Fitting a helical minibinder to ferredoxin–NADP(+) reductase

This site on ferredoxin–NADP(+) reductase from Idiomarina mixes charged side chains, aromatic rings and exposed loop backbone. A binder has to cover the nonpolar patches while compensating the polar groups for the water it displaces.

The target sequence is: MIQWISGKVVENFQWSDSVFSLRVITESFDFKAGQFVRLGLNVGGEQVLRAYSVASAPNESILDFVIAKVEGGLLSPLLAELKPGDEVNITQPAGGFFTLDEVPDGDDLWMLSTGTGIGPFISMLRTEQPWRRFKRIVLVHGVREAQDLTYREFINECQQRYPGQLVYQPIVSRESLPEALSGRIPDLIASSELQDACGINFTERSQVMLCGNPDMIQSSREQLKARGLEKNTRRKPGQVTSENYW

The starting minibinder, 73 residues long, is: DDYAQQLADALAKLRDLKYRREHSTGKRAAYYRDRVYQTADLIKLLAGLINVPQDEYDDELKALAGTVKNPGQ

All structures and binding effects here are computed, so experiments might show something different. Each mutant is made from the best design so far, which I call the template.

The first mutant combines K62I and P71V. Binder K62 lies against target W246, near the like charge of R221, while binder P71 grazes target V70 and W246. The binder bearing both is predicted to perform like the template. Its placement is too uncertain to show why removing a possible repulsion brings no gain.

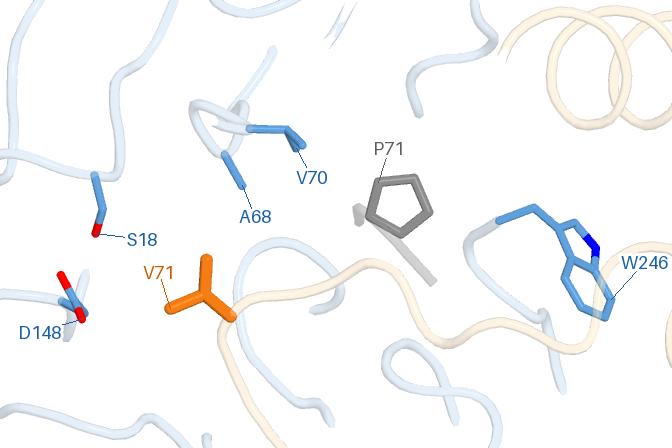
P71V overlaid on the earlier design's pose, with the old side chain gray, the new one orange, and target residues including V70 and W246 blue. Only one of the repeated predictions is pictured each time, with dashes for its possible hydrogen bonds; the text goes by what most predictions agree on, which may be fewer bonds.

D58E lengthens an acid on the binder's third helix that only brushes target N244. Predicted binding resembles that of the template. The model cannot place this mutant reliably, so the new carboxylate's partners are unknown.

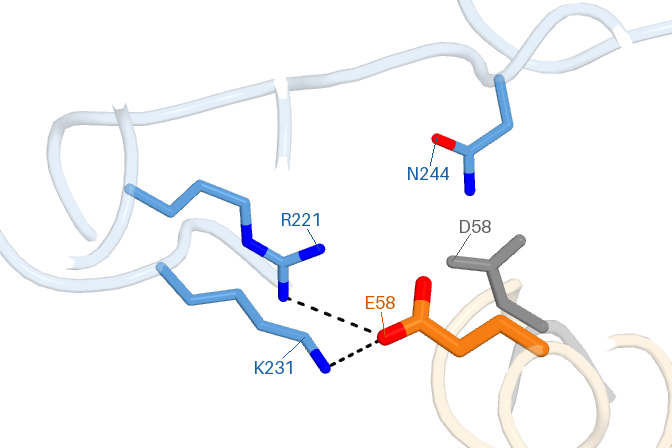
D58E with target R221, K231 and N244.

A47K comes paired with Q73M. Binder A47 skims target F97, and the binder's terminal Q73 rests on target Y52 and Y245, hydrogen bonding to Y245 and the A51 backbone. Should the binder carry both, its affinity is expected to hold steady. No dependable structure emerges to explain this.

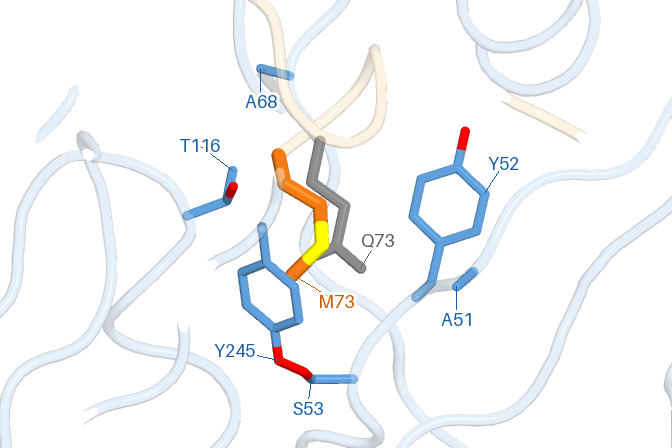
Q73M with target A51, Y52 and Y245.

D41Y and Q73L alter that same glutamine along with an acid on the second helix, which forms a salt bridge with target R50 and a hydrogen bond to the A51 backbone. The prediction is a regression from the template. The pose is unresolved; losing the charge pair is a plausible cause, but the leucine may contribute.

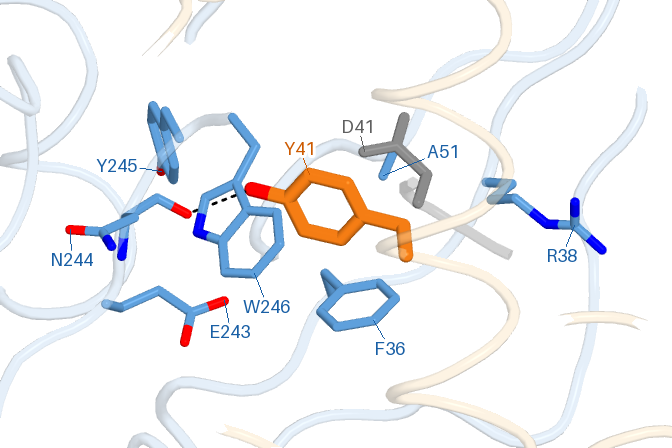
D41Y with target F36, A51 and W246.

L45Y and G48Y put rings on neighbouring turns of the second helix. Binder L45 sits against target I2 and F36, whereas G48 hardly reaches target F97. The binder bearing both is predicted to outperform the template by a wide margin, and takes its place. Y45 keeps the leucine's partners, adds target R38 and G95, and hydrogen bonds to the backbone of Q92 and P93. Binder Y48 lies across target G95, G96 and F97 and hydrogen bonds to Q35. Glycines leave backbone accessible to a flat ring, which probably suits tyrosine, though I cannot divide the credit. The salt bridge from binder R35 to target E46 is lost along the way.

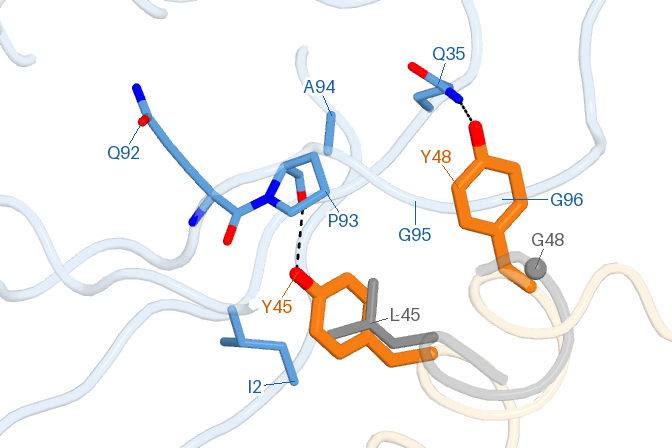
L45Y and G48Y with target I2, Q35 and residues Q92 to G96.

Y37H shrinks a second-helix ring that leans on target R50 and W246. Modelled binding resembles that of the template, which stays unchanged. Histidine keeps the same neighbours, so the smaller ring apparently suffices.

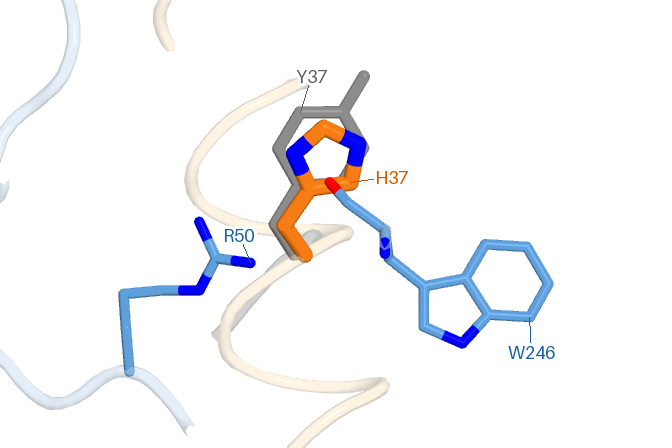
Y37H with target R50 and W246.

Q73M now comes alone, with the glutamine resting against target T114 in this template. With methionine there, predicted affinity holds steady. It finds no lasting partner, and binder Y45 loses its bond to target Q92, suggesting that neither lost contact matters much.

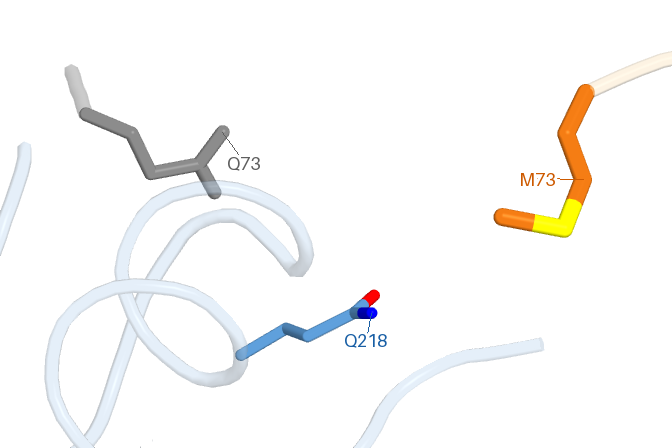
Q73M with target Q218, the old binder overlaid on the new pose.

K62Y replaces the third-helix lysine, which now touches target P214 and W246 and hydrogen bonds to the P214 backbone. The prediction is an improvement, and Y62 joins the template. The ring packs against target P214 and Q218 and gains a hydrogen bond to D215. Isoleucine also removed the charge without benefit, albeit alongside P71V in the starting design, so I suspect the ring and hydroxyl matter more than neutrality.

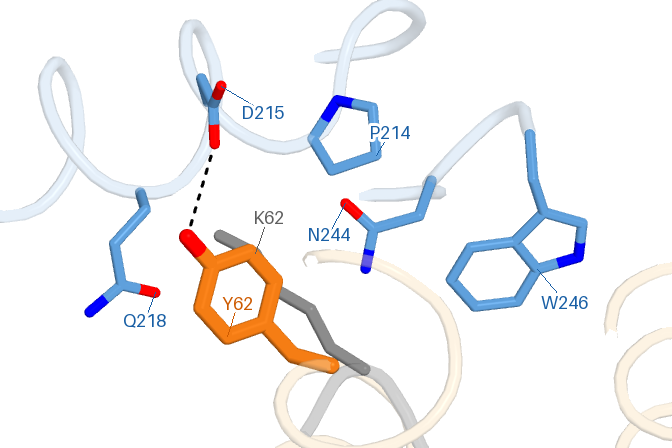
K62Y with target P214, D215, Q218 and W246.

A40G and Y48F remove, respectively, a methyl touching target W246 and the hydroxyl of the ring bonded to target Q35. The binder bearing them is predicted to underperform the template. F48 still covers target G95 to F97 but loses the hydrogen bond, and binder G40 makes no stable contact. Either loss could be responsible, as could glycine's tendency to loosen a helix.

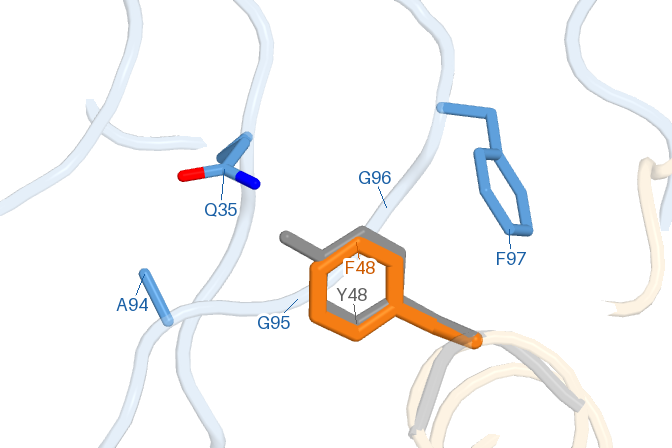
Y48F with target Q35, G95, G96 and F97.

Y37H and D58E return together. Binder Y37 still leans on target R50 and W246, and D58 now pairs with target K231. Predicted binding surpasses that of the template, and both replacements are carried forward. H37 retains only target W246, while E58 bridges target R221 and K231, and binder D59 gives up its pairing with K231. Glutamate's extra reach is the tempting explanation. However, each replacement alone was neutral on an earlier template, so the gain may depend on their combination or on the intervening changes.

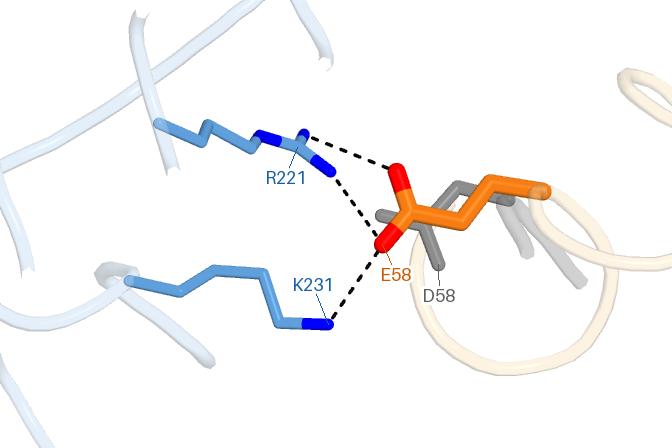
D58E with target R221 and K231.

N51V changes a binder loop residue that hydrogen bonds to target R234. Should the binder carry valine, its affinity is expected to fall. Valine only grazes target F97 and R234, and binder Q54 loses a hydrogen bond to target S242. The arginine probably needs an acceptor here, which a hydrocarbon cannot supply.

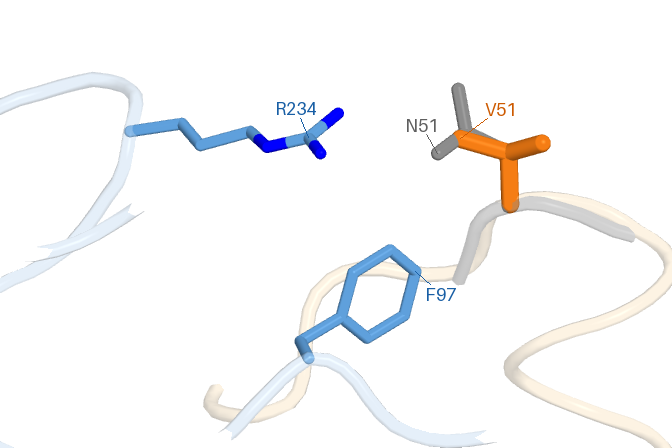
N51V with target F97 and R234.

D34S and D41E alter second-helix acids that both pair with target R50. D34 also contacts target G73 and L74, bonding to the latter's backbone, as D41 does with target A51. The computed result is a step back from the template. E41 preserves the aspartate's interactions, but S34 scarcely reaches target L74, and binder R33 lets go of the target E71 backbone. Suspicion falls on the serine, though this pair alone cannot settle it.

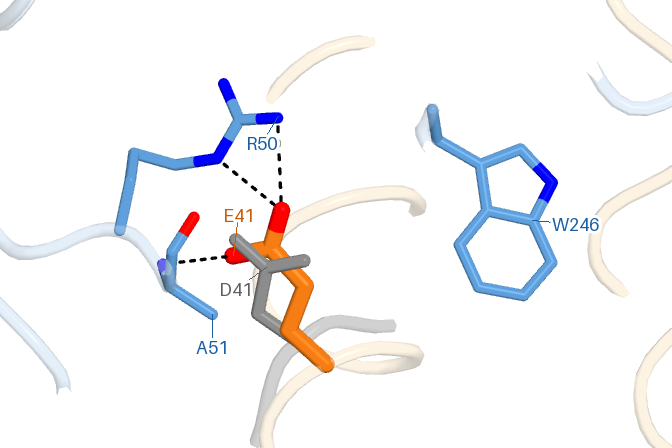
D41E with target R50, A51 and W246.

Y31D and Q38E add acids to the second helix, where Y31 touches target L74 and Q38 touches target R50. This binder is predicted to perform like the template. D31 largely withdraws from L74, while E38 stays against R50 and hydrogen bonds to the target L49 backbone. The effects may both be small, or may cancel.

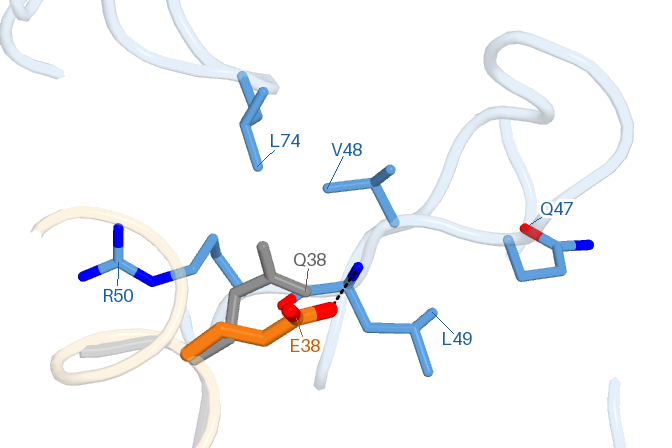
Q38E with target L49, R50 and L74.

D55E and E58S fall on the third helix, where D55 rests on target T233 and E58 engages target R221 and K231. Predicted binding trails that of the template by a long way. E55 keeps its contact, but S58 has no steady partner. Binder H37 also shifts from target W246 to R50, and binder Q54 releases the target S242 backbone. The missing salt bridges seem the likeliest cause, although D55E is not tested separately.

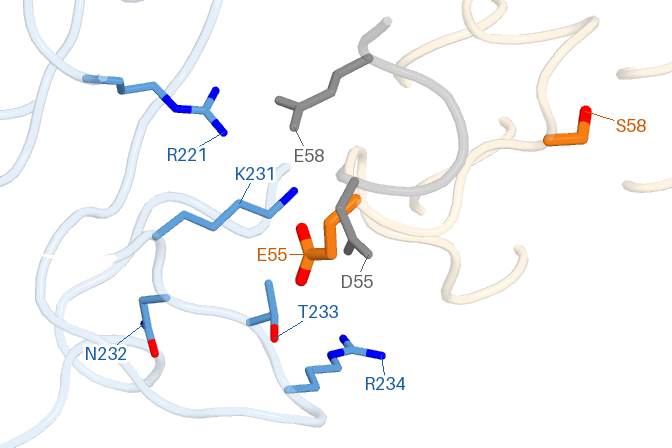
D55E and E58S with target R221, K231 and T233.

D41E alone lengthens the acid held by target R50 and the A51 backbone. With this replacement, affinity is expected to hold steady. Those interactions survive, and E41 reaches target W246 as binder K44 leaves target F36. Either acid seems to serve, which points to D34S as the earlier liability.

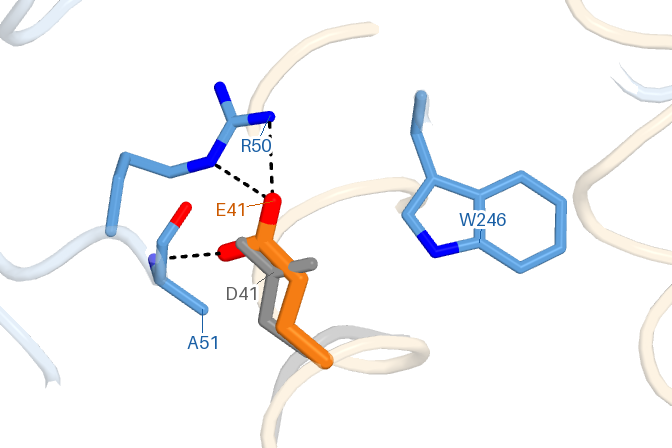
D41E with target R50, A51 and W246.

Q38E is next combined with K44A. Q38 touches target R50, while K44, also on the second helix, contacts target F36, pairs with E243 and bonds to the N244 backbone. The prediction is no change from the template. A44 gives up nearly all of this, and E38 again finds the target L49 backbone. Perhaps the lysine's interactions barely repay its desolvation, or new packing, such as binder L42 against target R38, compensates.

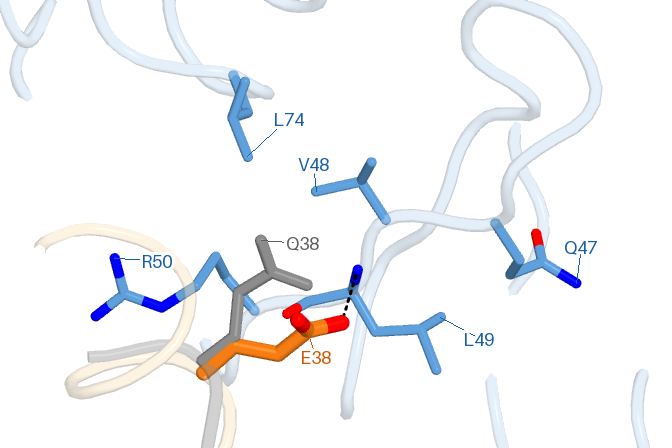
Q38E with target V48, L49 and R50.

D41E with Y48S changes both the acid facing target R50 and the ring that covers target G95 to F97 and bonds to Q35. The binder bearing them is predicted to underperform the template badly. E41 keeps its partners. S48 still touches the loop and even bonds to the target G96 backbone, but loses Q35, and binder R33 and D34 shed contacts too. Since D41E alone was neutral, the tyrosine's loss is the probable cause: serine touches the same loop residues but can bury far less surface.

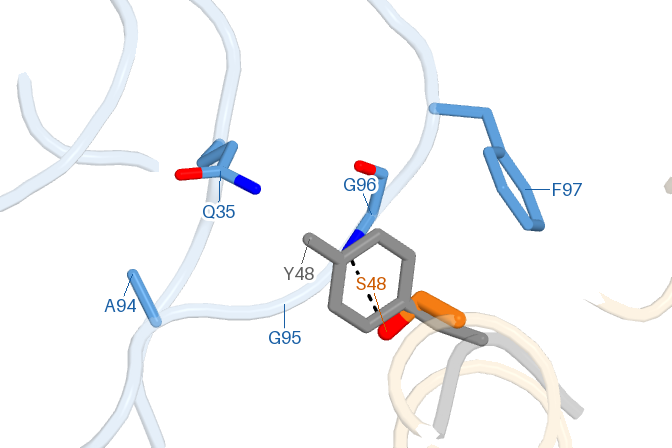
Y48S with target Q35, G95, G96 and F97.

D1E and Q38E change the binder's N-terminal residue, which brushes target M1, and the glutamine beside target R50. Modelled binding resembles that of the template. E1 has no persistent partner, and E38 once more bonds to the target L49 backbone without evident benefit, perhaps because it merely replaces a bond to water.

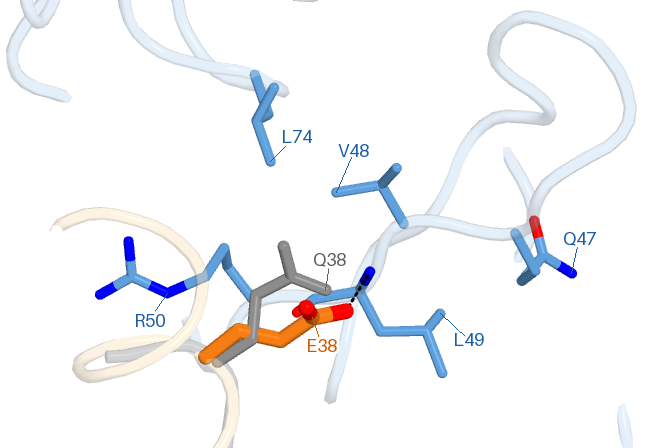
Q38E with target Q47, V48, L49 and R50.

The best design carries Y37H, L45Y, G48Y, D58E and K62Y. It is predicted to bind far better than the starting design, with a confidently modelled interface.

Its sequence is: DDYAQQLADALAKLRDLKYRREHSTGKRAAYYRDRVHQTADLIKYLAYLINVPQDEYEDELYALAGTVKNPGQ

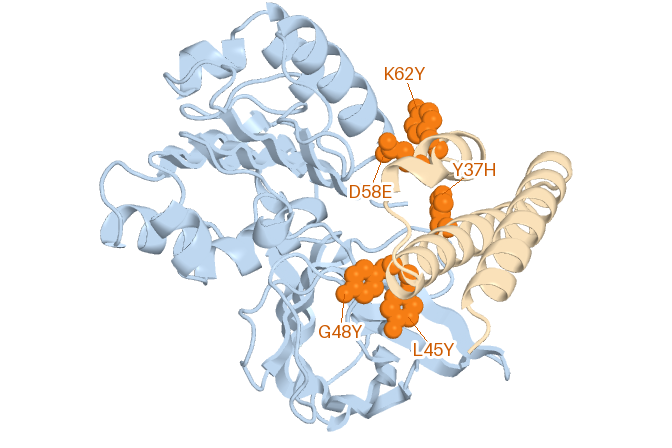
The final complex, with the target pale blue, the binder pale orange, and side chains that differ from the start as orange spheres.

The predictions favor a binder whose second and third helices combine tyrosines with well-placed acids. Tyrosines at binder positions 45 and 48 cover the target from P93 to F97 while hydrogen bonding at the edges, with the clearer evidence for 48. A tyrosine at 62 suits target P214, D215 and Q218. Target R50 is best served by aspartate at binder position 34 and either acid at 41, target R221 and K231 by glutamate at 58, and target R234 by an acceptor such as asparagine at 51.

They disfavor serine at binder positions 34, 48 and 58, valine at 51, tyrosine at 41, and glycine at 40 combined with phenylalanine at 48, though only the valine was tried alone. The replacements at 1, 31, 38 and 44, and methionine at 73, make little predicted difference in the mutants examined. Above all, the predictions favor keeping ring coverage over the target's glycine loop and carboxylates that reach its basic side chains.